# Antibody substitutions against a Tistrella DUF2442 protein

The target is a DUF2442 domain-containing protein from Tistrella.

Target sequence: MVMGAPLPRLAEAEPLDGRRVRLLWMSGETAIVDLAPILASRRIYAPLLGNEALFRGLRIAEWGNAIQWDGDLEISAVWLHRAQCMSCN

Starting antibody Fv, with VH and VL each numbered sequentially: VH: QITLKESGPTLVKPTQTLTLTCTFSGFSLNTPLIAVSWIRQPPGKALEWLALIGRNDTKYNNPSLKSRLTVTKDTSKNQVVLTMTNMDPVDTATYYCARARVGRGLDYWGQGTLVTVSS VL: DIQMTQSPSSLSTSVGDRVTITCRASQGIYDFLAWYQQKPGKAPKLLIYEASSLQSGVASRFSGSGSGTDFTFTISSLQPEDVATYFCQQVSRAPYTFGQGTKLEIK

A model of the two together, with the target as the first chain:
Amino acid sequence: MVMGAPLPRLAEAEPLDGRRVRLLWMSGETAIVDLAPILASRRIYAPLLGNEALFRGLRIAEWGNAIQWDGDLEISAVWLHRAQCMSCN
Amino acid sequence: QITLKESGPTLVKPTQTLTLTCTFSGFSLNTPLIAVSWIRQPPGKALEWLALIGRNDTKYNNPSLKSRLTVTKDTSKNQVVLTMTNMDPVDTATYYCARARVGRGLDYWGQGTLVTVSS
Amino acid sequence: DIQMTQSPSSLSTSVGDRVTITCRASQGIYDFLAWYQQKPGKAPKLLIYEASSLQSGVASRFSGSGSGTDFTFTISSLQPEDVATYFCQQVSRAPYTFGQGTKLEIK
Repeated sequence: MVMGAPLPRLAEAEPLDGRRVRLLWMSGETAIVDLAPILASRRIYAPLLGNEALFRGLRIAEWGNAIQWDGDLEISAVWLHRAQCMSCN
Repeated sequence: QITLKESGPTLVKPTQTLTLTCTFSGFSLNTPLIAVSWIRQPPGKALEWLALIGRNDTKYNNPSLKSRLTVTKDTSKNQVVLTMTNMDPVDTATYYCARARVGRGLDYWGQGTLVTVSS
Repeated sequence: DIQMTQSPSSLSTSVGDRVTITCRASQGIYDFLAWYQQKPGKAPKLLIYEASSLQSGVASRFSGSGSGTDFTFTISSLQPEDVATYFCQQVSRAPYTFGQGTKLEIK
């Protein structure tokens, strides 16, 4: 983030095939991010890898600062923004 | 079936405010990553993206039009409204509304309405 | 803002020929590029989304490729009904800008 720039905030998200998501940022930037590496990196996320219905139930946190699932699972917008840049082609 | 239709005046005078309504059916703006976009095209010229409005009043305007441009919606009526102030003859164009799938483009378009700005 | 540059501005070729149109973005847009066909007096029609995915109901002779900044649209064998103006659009970052268009004609 550039000095003086606000933290990234999500406007919308939707699940795609596999464990990918389509994102729209409040800035108007769009992205597709493969969440499988993030989901594999922590044991707490194992239900999201194993249960497609749970994964597809994602929603945006009230302030756009995370995506969330039932069971108090979430991934922060900052982490998602970093992940999309690391997968930039 | 998805349809969109533009309505409003076809002739405006310089300095007047243009108000166009897009009435759509077959989809909802309460669906994630679905939006309505406004585009214009001067006769014989390129397409110019104007604005997008989606779920939860998420909206983006073309900054080249600065504060002249306002987009609003009425989800219960399946309508989106474009307002453009201080019209000038250079704003003469066909105005389209289209359904946007964010990240995929504009998959359904209205027929367009020609707006002429002339004294 | 991301500027989109199409080439050529116009093209005249024969039925059955392979047609290639290019589009270059001033910044990386990944594969967030759409291609449209517009016939005189009509609204544009989406042909290709996400740089290479064919929109439903679009003939298979149309294709797209590329990522990042350089994109190509191809008609494998030109048909008479393909006479139109073609536009690219980046959908990566607002404002979602269009290229200036390529007018395609038959000799």

Every structure and outcome here is a computed prediction, not a laboratory measurement.

(1) VH L33, in CDR-H1, rests against target E12, E14 and R22. Does VH L33G make the binder stickier? No, it is predicted to be far less sticky, and the starting design remains the reference. No reliable pose emerges, but glycine presumably leaves bare the carbon stems of these three charged residues.

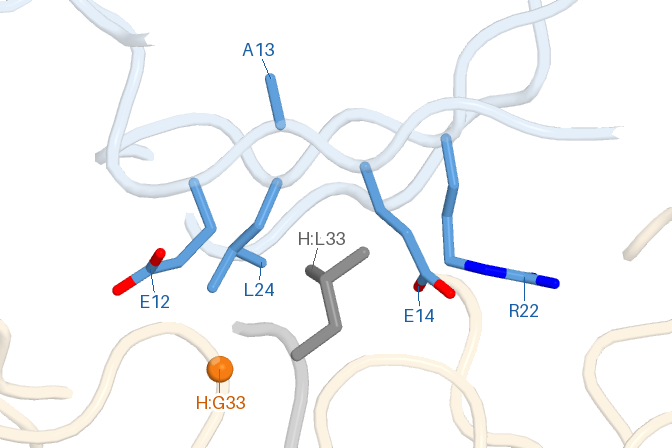
VH L33G near target E12, E14 and R22, with the old side chain in gray, the new in orange and target residues in blue. These views use one predicted model apiece and draw its polar contacts as dashes; the discussion ignores those that don't recur across predictions.

(2) What would you expect from VH L33A, which puts a methyl group where leucine meets those same residues? Expect weaker binding, again without a dependable pose. The loss is smaller than with glycine, suggesting that alanine does a little of leucine's work.

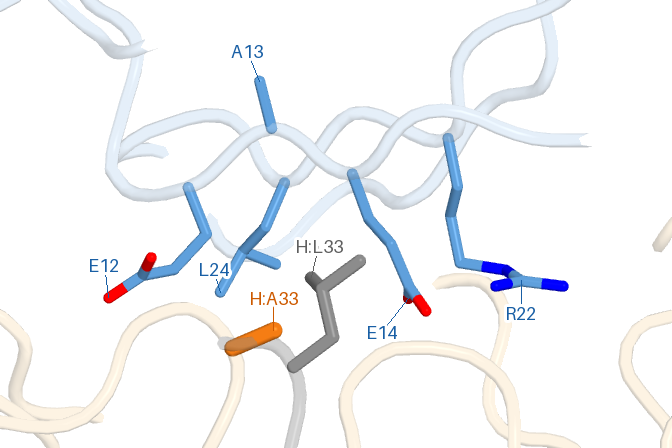
VH L33A near target E12, E14 and R22.

(3) VL V91, in CDR-L3, hydrogen-bonds through its backbone to target T30. True or false: the VL V91Y variant and the reference bind about equally? False; the variant is predicted to bind worse. Its placement is uncertain, so contacts cannot explain why, though the ring may be too bulky for this spot.

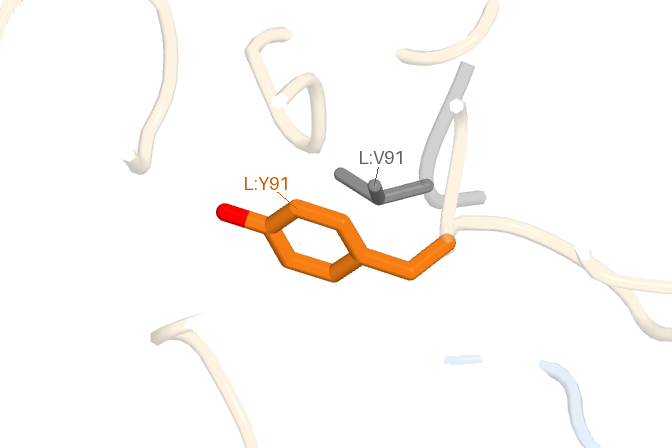
VL V91Y, with no target residue near enough to draw.

(4) VH Y60, in CDR-H2, lies against target L24, M26, S27 and G28 and hydrogen-bonds to the backbone of W25 and M26. Is the VH Y60F variant going to bind worse? No, it is predicted to bind better and becomes the reference. Phenylalanine keeps the packing without those hydrogen bonds, and VL S92 also loses a bond to target T30. The hydroxyl may cost more to pull out of water than its bonds repay.

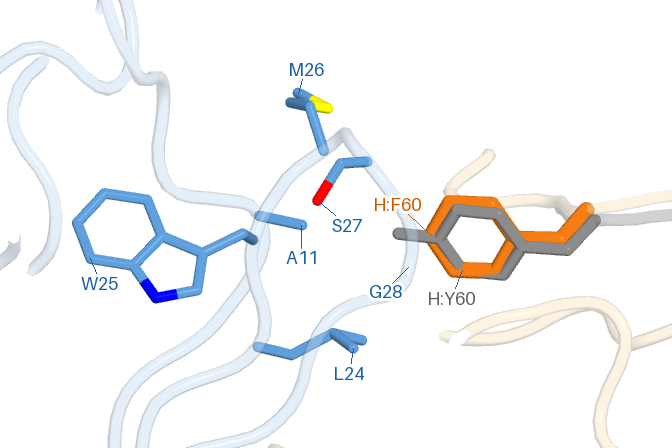
VH Y60F beside the target stretch from L24 to G28.

(5) Does VH L33P, replacing the leucine against target E12, E14 and R22, make the binder stickier? No, predicted binding is far weaker, with no trustworthy pose. Proline lacks leucine's reach and restricts the backbone, and either could spoil the fit.

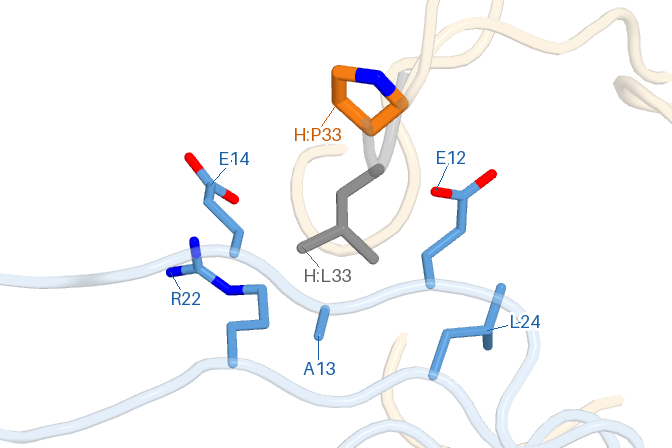
VH L33P near target E12, E14 and R22.

(6) VH T58, in CDR-H2, touches target A11. What would you expect from VH T58P? Expect roughly unchanged binding, so the reference stays. Proline still touches A11, VH N56 bonds to that residue's backbone, and the backbones of VH L33 and R55 bond to target E12. However, VH R55 loses its packing and salt bridge with E12, so gains and losses may cancel.

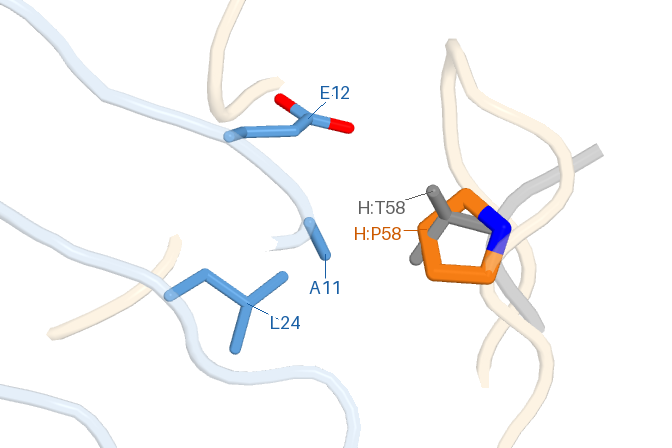
VH T58P near target A11, E12 and L24.

(7) True or false: VH T58H, replacing the same threonine beside target A11, leaves binding about equal? True, as modelled, and threonine stays. Histidine bonds to the backbone of target A11 and touches A11 and M26. VH L33 and VL S92 gain backbone hydrogen bonds, while VH R55 loses packing against target E12. This position seems to tolerate quite different side chains.

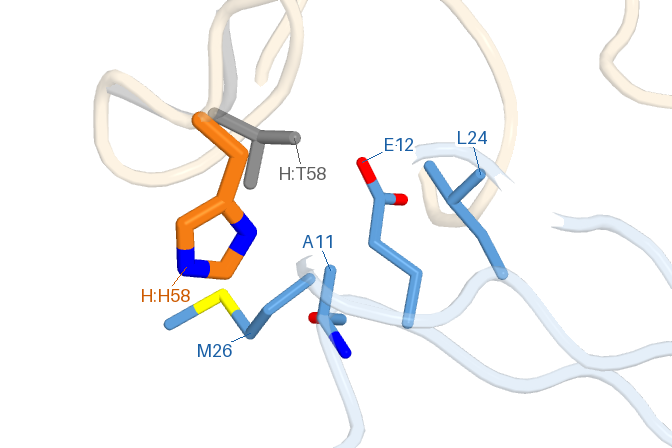
VH T58H near target A11 and M26.

(8) VL S92, in CDR-L3, shares a backbone-to-backbone hydrogen bond with target T30. Is the VL S92Y variant going to bind worse? No, predicted binding improves, and the substitution joins VH Y60F in the reference. Tyrosine keeps that bond, adds another from its backbone to T30, and both packs against and hydrogen-bonds to target E29. Its longer reach probably helps, although contacts also shift around VH L33 and R55.

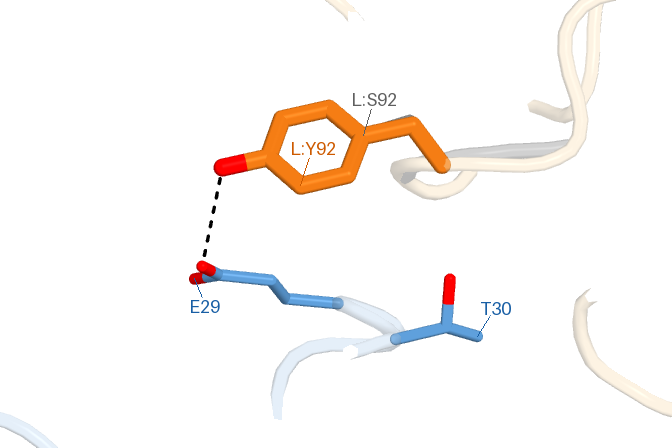
VL S92Y beside target E29 and T30.

(9) VH F60 covers target L24, M26, S27 and G28. Does VH F60S make the binder stickier? No, it is predicted to be much less sticky, and no convincing pose is found. Since tyrosine and phenylalanine both cover this patch, the likely problem is losing the ring's broad nonpolar face.

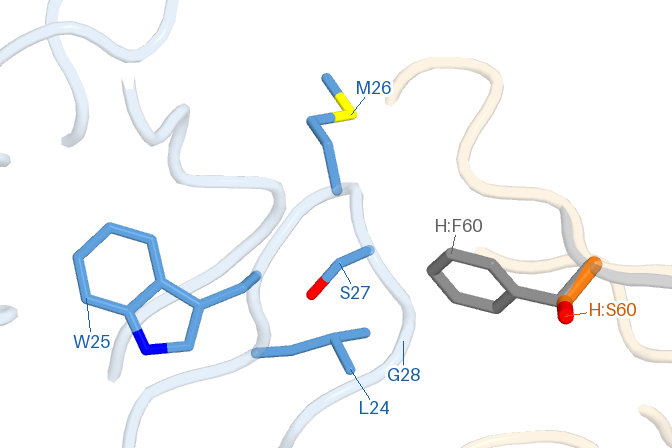
VH F60S laid onto the earlier design's pose, beside target L24 to G28.

(10) VL Y30, in CDR-L1, leans on target C88. What would you expect from VL Y30F? Expect much the same binding, with no change of reference. Phenylalanine keeps the contact, so the hydroxyl appears dispensable.

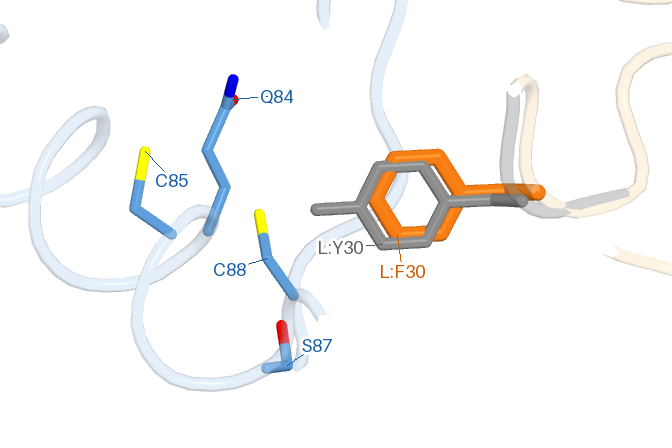
VL Y30F near target Q84, C85, S87 and C88.

(11) VL Y30S removes the ring that touches target C88. True or false: this variant and the reference bind about equally? True, by prediction, and the reference keeps tyrosine. Serine makes no lasting contact with the target, which suggests that the ring's contact contributes little.

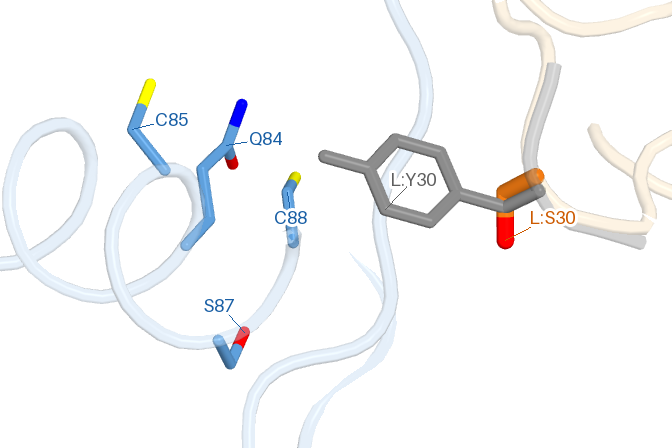
VL Y30S near target Q84, C85, S87 and C88.

(12) VH P32, in CDR-H1, only grazes target E12, A13 and E14. Is the VH P32I variant going to bind worse? No, it is predicted to bind better and becomes the reference. Isoleucine settles against target E12 and E14, while VH R55 loses its backbone bond to E12. The branched side chain may fit this strand better, or removing proline may relax the loop.

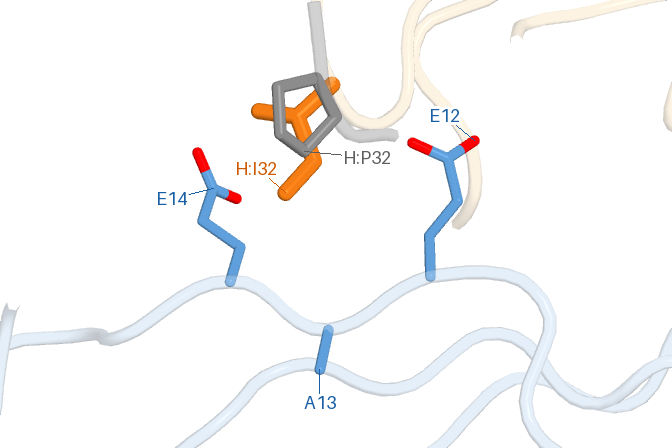
VH P32I beside target E12, A13 and E14.

(13) VH R55, in CDR-H2, lies against target E12 and forms a salt bridge with it. Does VH R55Y make the binder stickier? No, it is less sticky in the prediction. Tyrosine still touches E12 and VH T58 gains a hydrogen bond to it, but the salt bridge disappears, as does packing by VH I32 and R104. Losing the charge pair is a plausible cause.

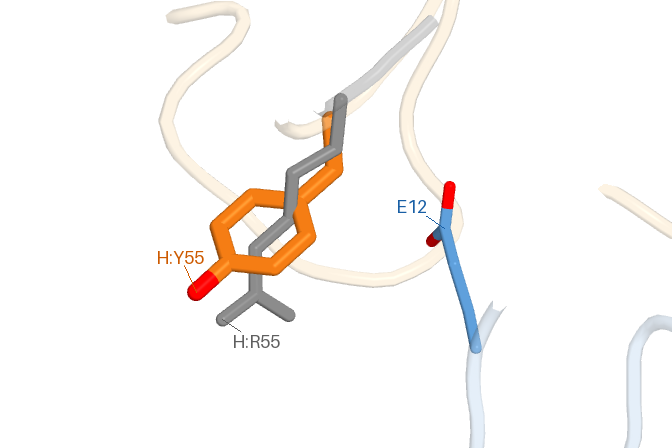
VH R55Y beside target E12.

(14) VH I32 contacts target E12 and E14. What would you expect from VH I32M? Expect weaker binding. Methionine keeps only the E14 contact, so a flexible, unbranched chain seems to suit this space less well than isoleucine.

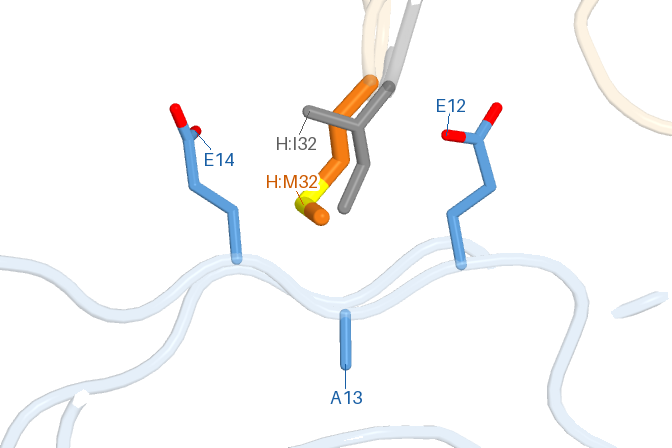
VH I32M beside target E12, A13 and E14.

(15) VL Y96, in CDR-L3, hydrogen-bonds to the backbone of target G28. True or false: the VL Y96H variant and the reference bind about equally? False; the variant is predicted to bind far worse. Histidine holds no stable target contact. VL V91 also loses its bond to target T30, and VH L33 and R104 lose packing against target L24 and R22, respectively. Histidine is probably too short to make a bond that helps seat both chains.

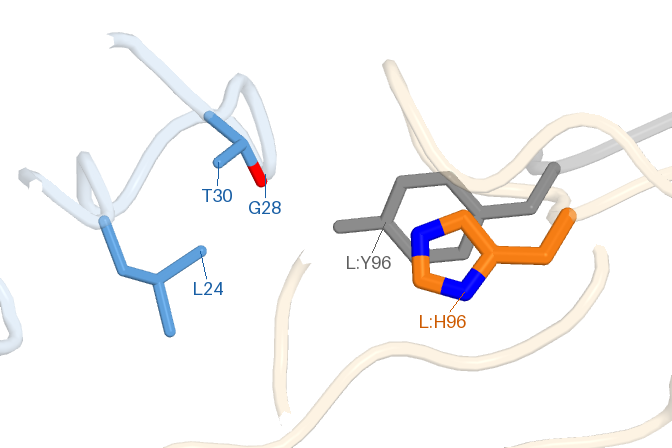
VL Y96H near target L24, G28 and T30.

(16) VH G103, in CDR-H3, scarcely reaches target R22 and T30. Is the VH G103F variant going to bind worse? No, it is predicted to bind better and becomes the reference. The ring lies across target E14, R22, L23, L24 and T30, probably filling space that glycine leaves empty. VH D57 gains a salt bridge with target R9, and VH T58 and V102 gain packing. Meanwhile, VH I32 loses its packing against target E12 and E14, and VH L33 no longer rests on target R22.

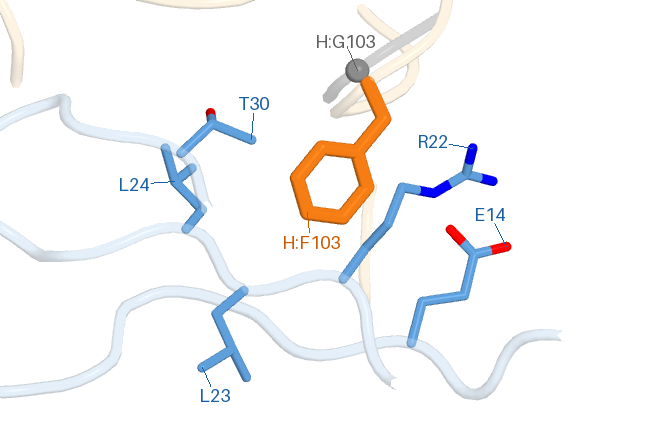
VH G103F, with the old binder laid onto the new pose, near target E14, R22, L23, L24 and T30.

The best design carries VH P32I+Y60F+G103F and VL S92Y, and is predicted to bind far better than the start, with a confidently modelled interface.

Its sequence: VH: QITLKESGPTLVKPTQTLTLTCTFSGFSLNTILIAVSWIRQPPGKALEWLALIGRNDTKFNNPSLKSRLTVTKDTSKNQVVLTMTNMDPVDTATYYCARARVFRGLDYWGQGTLVTVSS VL: DIQMTQSPSSLSTSVGDRVTITCRASQGIYDFLAWYQQKPGKAPKLLIYEASSLQSGVASRFSGSGSGTDFTFTISSLQPEDVATYFCQQVYRAPYTFGQGTKLEIK

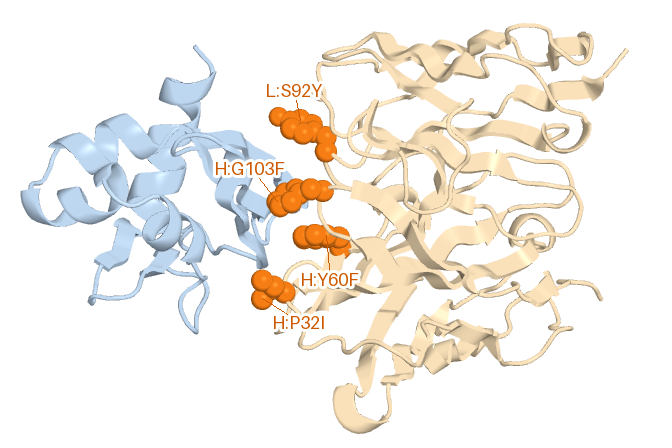
The final complex, with the target pale blue, the binder pale orange and side chains that differ from the start as orange spheres.

The predictions favor nonpolar cover over the target's strands and the adjoining loop. That means leucine at VH 33 against target E12 and E14, phenylalanine at VH 60 over target L24 and M26, and phenylalanine at VH 103 across target R22 to L24. Isoleucine is preferred at VH 32, although its packing fades once VH F103 is present.

Around this core, they favor arginine at VH 55 to pair with target E12, and tyrosine at VL 92 beside target E29 and T30. Tyrosine is also preferred at VL 96, though its bond to target G28 is not seen in the final model. VH 58 and VL 30 tolerate the substitutions tried. The changes to avoid are small residues or proline at VH 33, serine at VH 60, methionine at VH 32, tyrosine at VH 55 or VL 91, and histidine at VL 96.